Client: The target is an aegerolysin type hemolysin from Aspergillus.

Target sequence: MAERAEAQWVHIRVVNSLSFDTLSVRNTWLGWGKFHKEGNKSAEIPVSDINALRAPPGGSFNVFACGRAHSPSGTEGSFDVYNGDVRVAYIYWDCPWGSKRNQFRVERIVDDYWVETGYWNQSGGAIGSVTVEIGRRDRAIRSSL

Starting binder: VNPERDRDDLESAAEYMAAYLAEARREGAEQGRSEPSPEAMRELAEMERGFMKNFPEHRRKRAEHEARRAQ

The two are predicted to dock like this:
């Protein structure tokens, strides 16, 4: 019974494909649910822990969220990804309980970057594990492709 | 304020609680009961109360979040 609410979950892996810059997290918002430690939905962590995440060049960071036990709400939230003081992406999720479809939206904010979103489950369960990869766009790549 | 989004949240909560009750009924029937256990019914009531208490705050938090993003 109680674990049913935690079955609405998302794992977001943000991969930093920049050569020299570290990606960081700002402005994390949690609408429904909780953030938790990898592999332990009982180990809730605060929004400040998410805002402290960093991915060095070529590295990654991970965000885990799920519904609260005995709560009929699933999980909904968002955060911004920054390179220094430049906001490069916005990531939003909504994993509701019931017949509603999941949402996972990634907005590329600045044209100098590319953002690729991997597979995620649109309905019939949790969003699952989603990879979001971020890198620098090259003018030559845009022109020749 | 987004009325369509509020309705989605309410409908999702209602669906969850109905599923919870249905499972509690099945478990009770497996034990020869005609009703869910008192523990299951108490848990459902607390869940409903908690959701109704928190929903106005969630609406406000989401509205504030959306307003901040629009700037």
């Amino acid at each position: 019974m109680a674990e049913r609410a935690e079955a609405q979950w998302v794992h977001i892996r943000v991969v930093n494909s920049l050569s020299f810059d570290t990606l960081s997290v700002r402005n994390t918002w949690l609408g429904w649910g909780k953030f938790h430690k990898e592999g332990n939905k009982s180990a809730e962590i605060p929004v400040s822990d998410i805002n402290a995440l960093r991915a060095p060049p070529g590295g990654s960071f991970n965000v885990f969220a799920c519904g609260r036990a005995h709560s009929p709400s699933g999980t909904e939230g968002s955060f911004d990804v920054y390179n220094g003081d430049v906001r490069v992406a916005y990531i939003y999720w909504d994993c509701p309980w019931g017949s509603k479809r999941n949402q996972f939206r990634v907005e590329r904010i600045v044209d100098d970057y590319w953002v690729e979103t991997g597979y995620w489950n649109q309905s019939g369960g949790a969003i699952g594990s989603v990879t979001v990869e971020i890198g620098r766009r090259d003018r030559a790549i845009r022109s020749s492709l | 304020v987004n009325p369509e989004r509020d309705r989605d949240d309410l409908e999702s909560a209602a669906e969850y609680m109905a599923a919870y009750l249905a499972e509690a009924r099945r478990e009770g029937a497996e034990q020869g009961r005609s009703e869910p256990s008192p523990e299951a019914m108490r848990e459902l009531a607390e869940m409903e109360r908690g959701f109704m208490k928190n929903f106005p705050e969630h609406r406000r938090k989401r509205a504030e979040h959306e307003a901040r993003r629009a700037q």

Consultant: All structures and effects on binding discussed here are computed, and none is measured.

Client: The first round makes the binder substitutions H65L and R69V. What happens?

Consultant: In the starting design, our reference, His65 rests on target Trp29 and hydrogen-bonds to Ser78. Binder Arg69 lies against target Tyr90 and forms a salt bridge with Glu107, though close to the like-charged Arg87. The pair is computed to be unfavorable. No reliable bound arrangement emerges, perhaps because leucine and valine cannot supply those polar links.

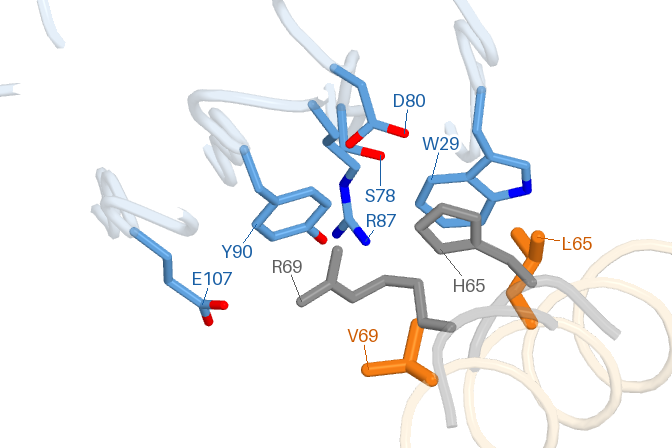
H65L and R69V, overlaid on the earlier pose near target Trp29, Ser78, Tyr90 and Glu107, with old side chains gray, new ones orange and target residues blue. These views use one predicted model apiece and draw its polar contacts as dashes; only those that persist from model to model count as bonds in the text.

Client: What about E11Q, in the binder's first helix?

Consultant: Glu11 forms a salt bridge with target Lys100. The change is computed to be about neutral, so the reference stays. Gln11 hydrogen-bonds to target Ser99 instead, which may offset the lost charge pair.

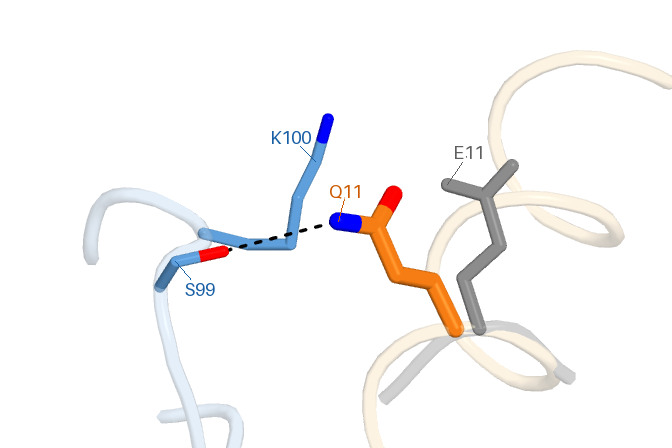
E11Q beside target Ser99 and Lys100.

Client: How do R5K and H58Y fare together?

Consultant: Arg5, in the first helix, pairs with target Glu76 and hydrogen-bonds to Tyr92. His58, in the second, hydrogen-bonds to target Trp32, Glu76 and the Gly31 backbone. This round is computed to be strongly favorable and becomes the reference. Lys5 bridges to both Glu76 and Asp94 of the target, while Tyr58 spreads over target Trp29, Gly31 and Trp32 and still bonds to Glu76. The extra charge pair and the broader ring could each help, but their shares cannot be separated.

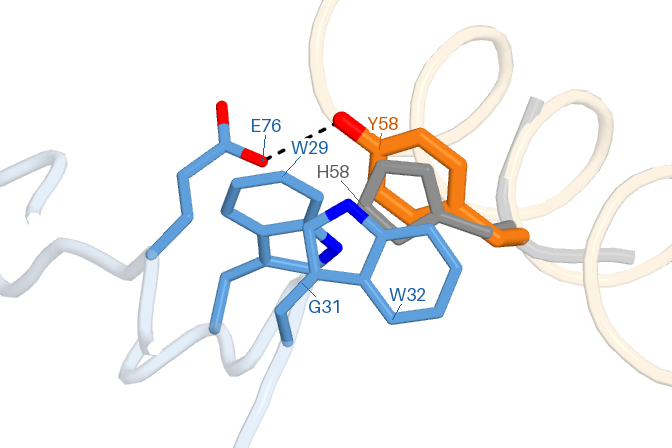
H58Y among target Trp29, Gly31, Trp32 and Glu76.

Client: With Lys5 and Tyr58 in place, what does E15K do?

Consultant: Glu15 leans on target Trp97 and hydrogen-bonds to the backbone and side chain of Ser99. Reversing its charge is computed to be unfavorable. Lys15 still reaches Trp97, but both bonds disappear, and binder Glu11 stops packing against target Lys100. That target loop probably needs a hydrogen-bond acceptor, which lysine's side chain lacks.

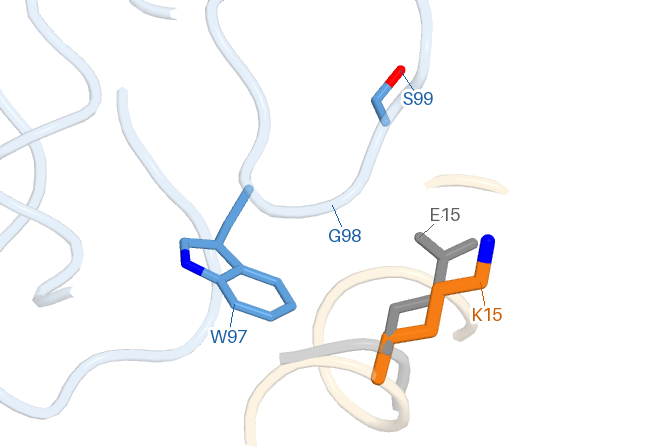
E15K next to target Trp97, Gly98 and Ser99.

Client: And Y16V with M47Q?

Consultant: Tyr16 contacts target Ala5, Pro72 and Trp97 and bonds to the Glu3 backbone, while binder Met47 meets Pro72 from the second helix. The combination is computed to be very unfavorable. The binder has no dependable placement, plausibly because shrinking one side chain and making the other polar strips nonpolar cover from Pro72.

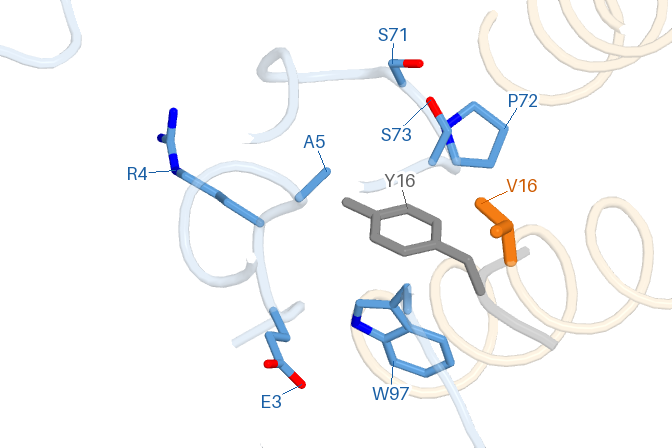
Y16V superimposed on the earlier pose, with target Glu3, Ala5, Pro72 and Trp97.

Client: What comes of D9F and E43Q?

Consultant: Asp9 hydrogen-bonds to target Trp32, though it sits near the negative Glu76. Binder Glu43 has no consistent partner. Together the substitutions are computed to be unfavorable. Phe9 lies against target Trp32 and Ser73, and Gln43 grazes target His70. Binder Phe55 loses Trp32, although binder Lys5 and Lys61 gain hydrogen bonds. A polar partner for Trp32 may suit position 9 better than a bulky ring.

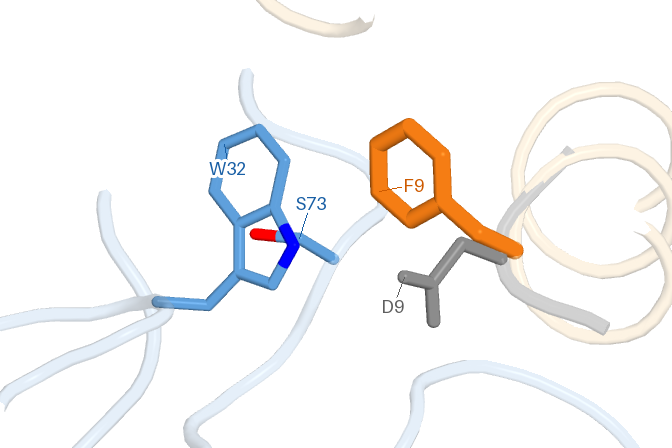
D9F beside target Trp32 and Ser73.

Client: Suppose the neighbors change together, as S12F and A13F?

Consultant: Ser12 bonds to the backbone of target Trp97, and Ala13 sits against target Pro72. The effect is computed to be strongly unfavorable. Phe12 touches target Pro96, Trp97 and Lys100, and Phe13 keeps Pro72, but the backbone bond is gone. Despite some gains elsewhere, binder Lys5 loses its bridge to target Glu76, and binder Asp8 and Glu11 no longer press against Lys100. The rings probably shift a closely fitted helix.

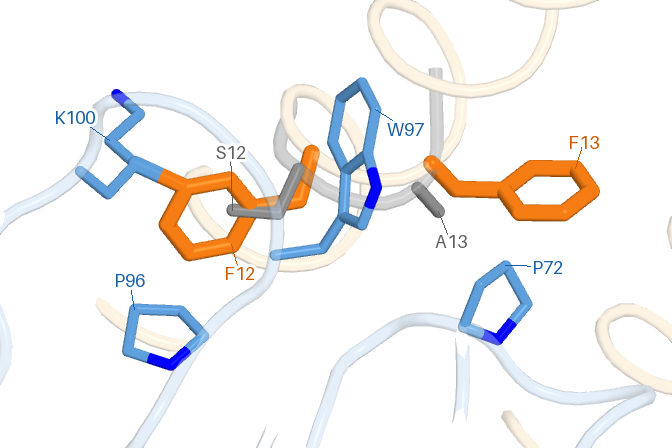
S12F and A13F with target Pro72, Pro96, Trp97 and Lys100.

Client: How about E23Q and E27D, farther along that helix?

Consultant: Glu23 touches target Ala2, and Glu27 has no lasting contact. The result is computed to be essentially neutral, and neither substitution is kept. Gln23 meets target Met1 while Asp27 stays unengaged, suggesting that this edge tolerates conservative changes.

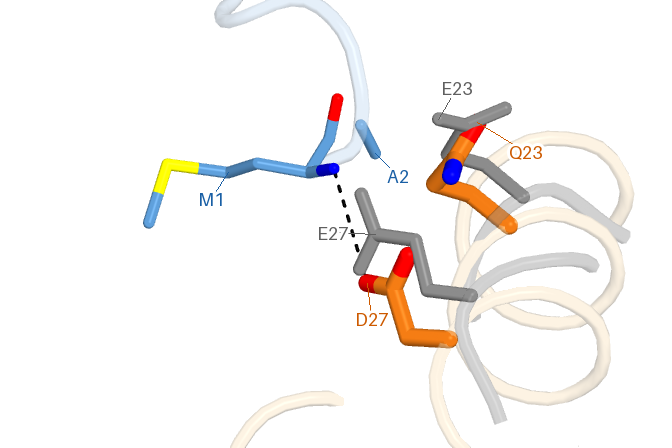
E23Q and E27D near target Met1 and Ala2.

Client: What is the prediction for K5Y plus H65Y?

Consultant: Lys5 pairs with target Glu76 and Asp94, and His65 engages target Trp29 and Ser78. Two tyrosines here are computed to be highly unfavorable. The complex cannot be modelled with confidence. Removing the positive charge beside two acids is a likely cause, though the larger ring at 65 may contribute.

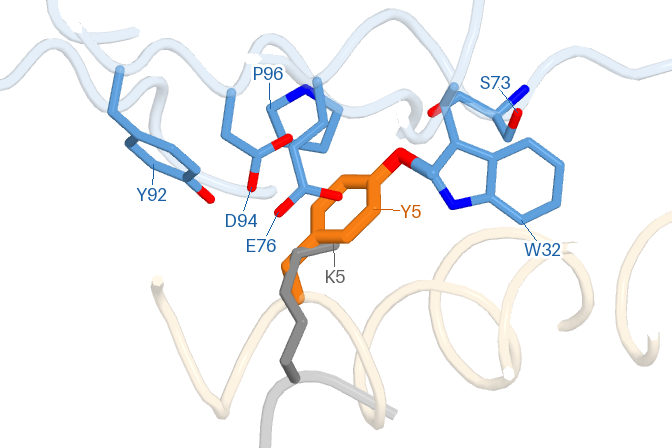
K5Y with target Glu76, Tyr92 and Asp94.

Client: And Y16N alongside R62I?

Consultant: Tyr16 covers target Ala5, Pro72 and Trp97, while Arg62 lies along target Trp29. This variant is computed to be very unfavorable, with no trustworthy binding geometry. Small, polar asparagine probably cannot replace an aromatic ring, and branched isoleucine may lack arginine's reach. Either could account for the loss.

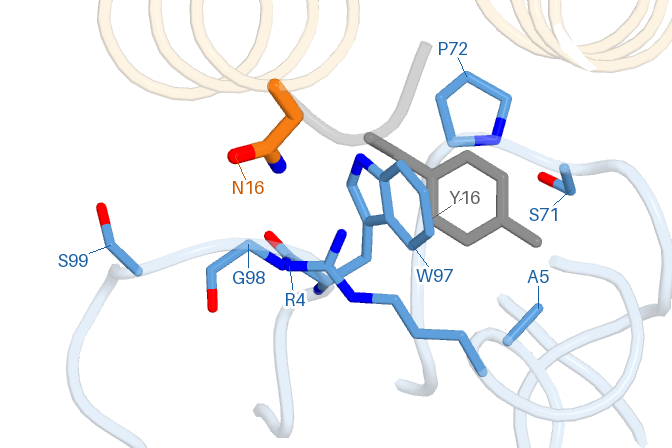
Y16N near target Ala5, Pro72 and Trp97.

Client: What if A13L accompanies E43Q?

Consultant: Ala13 touches target Pro72, and Glu43 has no stable contact. The pairing is computed to be unfavorable. Leu13 still meets Pro72 and Gln43 remains free. Binder Tyr58 gains a bond to target Trp32, but binder Lys5 loses its bridge to target Glu76. That bridge also disappears in the Phe13 variant, hinting that bulk here displaces the helix.

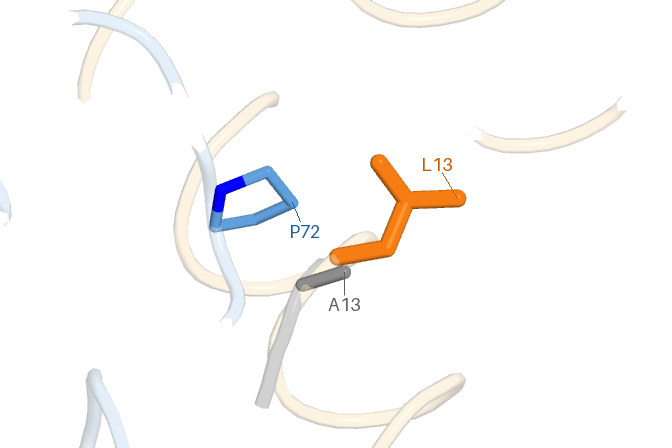
A13L against target Pro72.

Client: How does the binder respond to E11W and M47W?

Consultant: Glu11 pairs with target Lys100, and Met47 rests on target Pro72. The tryptophans are computed to be unfavorable. Trp11 touches Lys100 without a salt bridge, and Trp47 spans target His70, Ser71 and Pro72. Binder Glu23 gains a bridge to target Arg4, while binder Tyr16 loses target Ala5. The added surface apparently fails to repay the lost charge pair or the cost of fitting large rings.

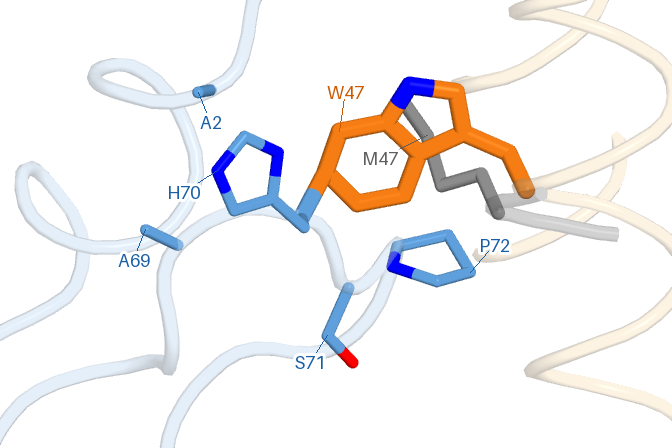
M47W beside target His70, Ser71 and Pro72.

Client: What does Y16V do by itself?

Consultant: Tyr16 bonds to the target's Glu3 backbone and contacts Ala5, Pro72 and Trp97. Valine alone is computed to be unfavorable, though less so than with M47Q. It keeps only Pro72 and Trp97. Binder Glu43 and Met47 pick up target Met1, but packing by binder Asp8, Glu11 and Glu15 is lost. The tyrosine thus seems to help seat the first helix, and Gln47 probably adds to the damage in the earlier pair.

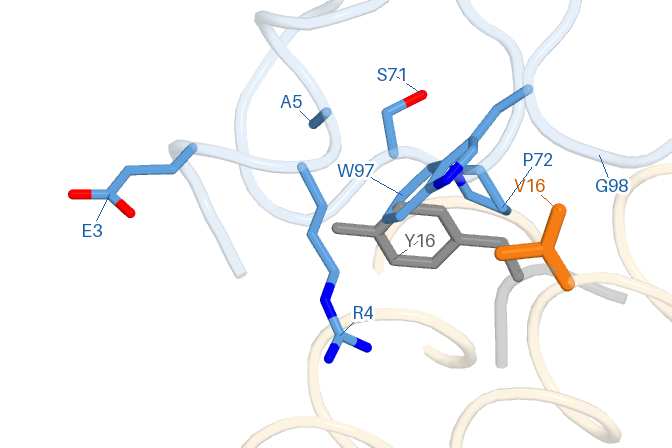
Y16V with target Glu3, Ala5, Pro72 and Trp97.

Client: What about E43Q with K61R, both in the second helix?

Consultant: Glu43 lacks a regular partner, and Lys61 only brushes target Trp29. These substitutions are computed to be favorable, and both enter the reference. Gln43 settles against target His70, and Arg61 hydrogen-bonds to the backbone of target Leu30 and Gly31, while binder Met47 leaves target Pro72. Arginine's several donors plausibly suit that strand. E43Q also appears in two unfavorable pairs, which points toward Arg61, but no round isolates it.

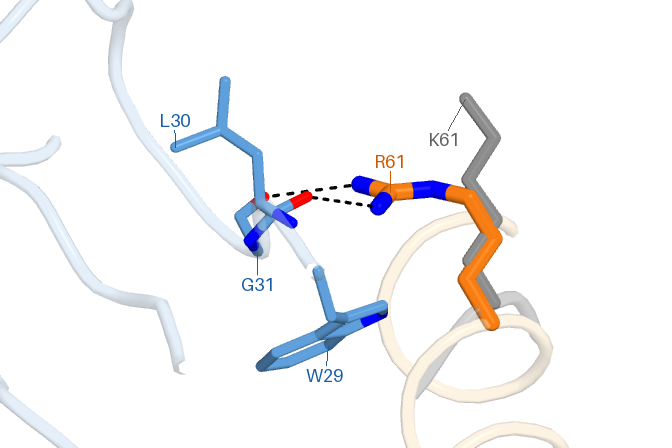
K61R alongside target Trp29, Leu30 and Gly31.

Client: From that reference, what follows E15I and Y58F?

Consultant: Glu15 bonds to target Ser99, and Tyr58 bonds to target Glu76 while covering Trp29, Gly31 and Trp32. The double change is computed to be strongly unfavorable, and no convincing complex is predicted. Neither new side chain can hydrogen-bond, so nonpolar contact alone seems insufficient at one or both sites.

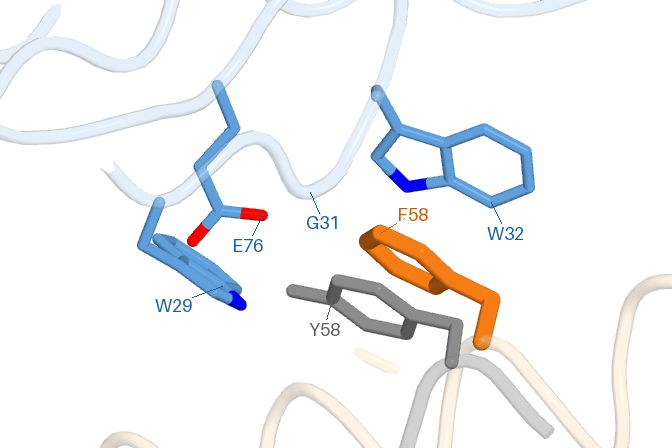
Y58F among target Trp29, Gly31, Trp32 and Glu76.

Client: And M47I alone?

Consultant: Met47 now lies against target His70. Isoleucine is computed to be favorable and joins the reference. It touches the same His70, while binder Tyr16 loses its contact with target Ala5 and a bond to the Met1 backbone. The contacts do not explain the gain, although a less flexible nonpolar side chain might cost less to hold in place.

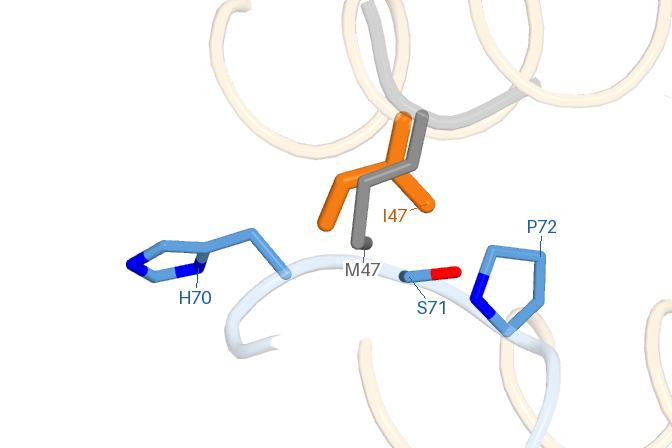
M47I near target His70, Ser71 and Pro72.

Client: How do S12N and F55L compare with that?

Consultant: Ser12 bonds to the backbone of target Trp97, and Phe55 only skims target Trp32. This round is computed to be unfavorable. Asn12 loses the bond and lightly contacts target Pro72, Pro96 and Trp97, while Leu55 still skims Trp32. Salt bridges from binder Lys5 to target Glu76 and from binder Asp8 to target Lys100 also vanish. As with Phe12, a side chain larger than serine may fit poorly.

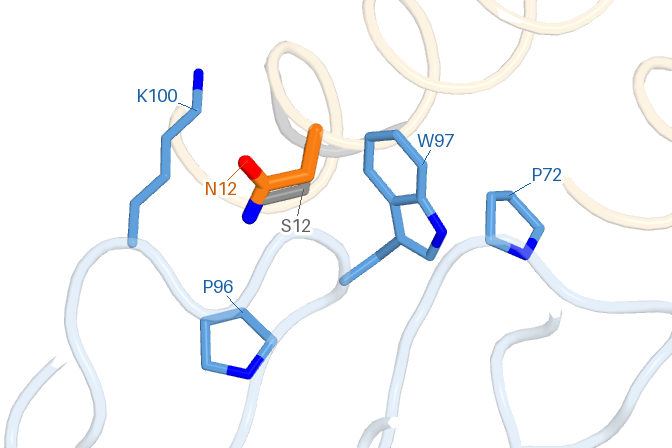
S12N with target Pro72, Pro96, Trp97 and Lys100.

Client: What happens with E27Y and R61A?

Consultant: Glu27 hardly reaches target Met1, whereas Arg61 bonds to the backbone of target Leu30 and Gly31. The outcome is computed to be very unfavorable, leaving the binder's position uncertain. Alanine cannot make those bonds, which is a likely explanation, though a penalty from Tyr27 cannot be excluded.

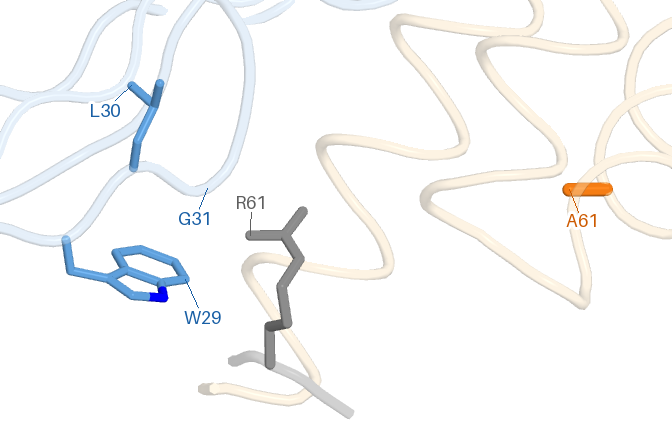
R61A overlaid on the earlier pose, beside target Trp29, Leu30 and Gly31.

Client: Which design ranks highest overall?

Consultant: The one carrying R5K, E43Q, M47I, H58Y and K61R. Relative to the start it is computed to be far more favorable, and its interface is predicted with confidence.

Its sequence is: VNPEKDRDDLESAAEYMAAYLAEARREGAEQGRSEPSPEAMRQLAEIERGFMKNFPEYRRRRAEHEARRAQ

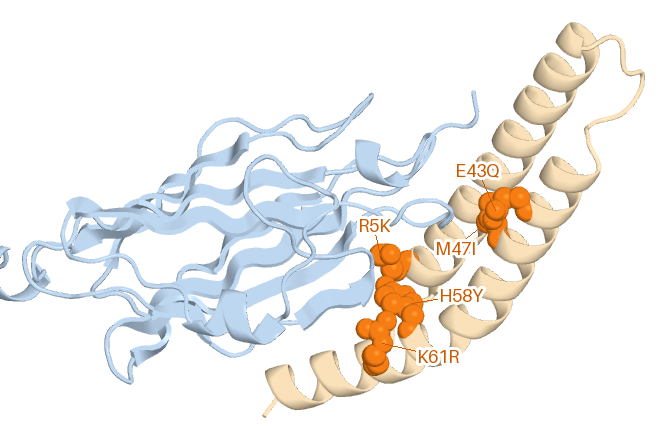
The whole final complex, with the target pale blue, the binder pale orange and side chains that differ from the start as orange spheres.

Client: So what does this target want from a binder?

Consultant: On the first helix, the predictions favor matched charges and a close fit. Lys5 pairs with target Glu76 and Asp94, and Asp8 and Glu11 pair with target Lys100, although glutamine is tolerated at 11. Asp9 and Glu15 offer hydrogen-bond acceptors to target Trp32 and Ser99, respectively. Small Ser12 and Ala13 sit close to the target loops, and aromatic Tyr16 covers target Pro72 and Trp97.

On the second helix, they favor Gln43 and a compact, nonpolar Ile47 by target His70. Tyr58 gives a ring to target Trp29 and Trp32 and a hydroxyl to Glu76, while Arg61 donates hydrogen bonds to the backbone of target Leu30 and Gly31. Binder Phe51, never varied, contacts target Trp32 and Pro72, and binder Arg62, His65 and Arg69 extend the interface across the target's strands.

The predictions disfavor bulk at binder positions 9, 12 and 13, a positive charge at 15, a small residue at 16, and swapping hydrogen-bonding side chains for purely nonpolar ones. The preferences at 15, 16 and 47 rest on single substitutions, while the others come from pairs and are less certain.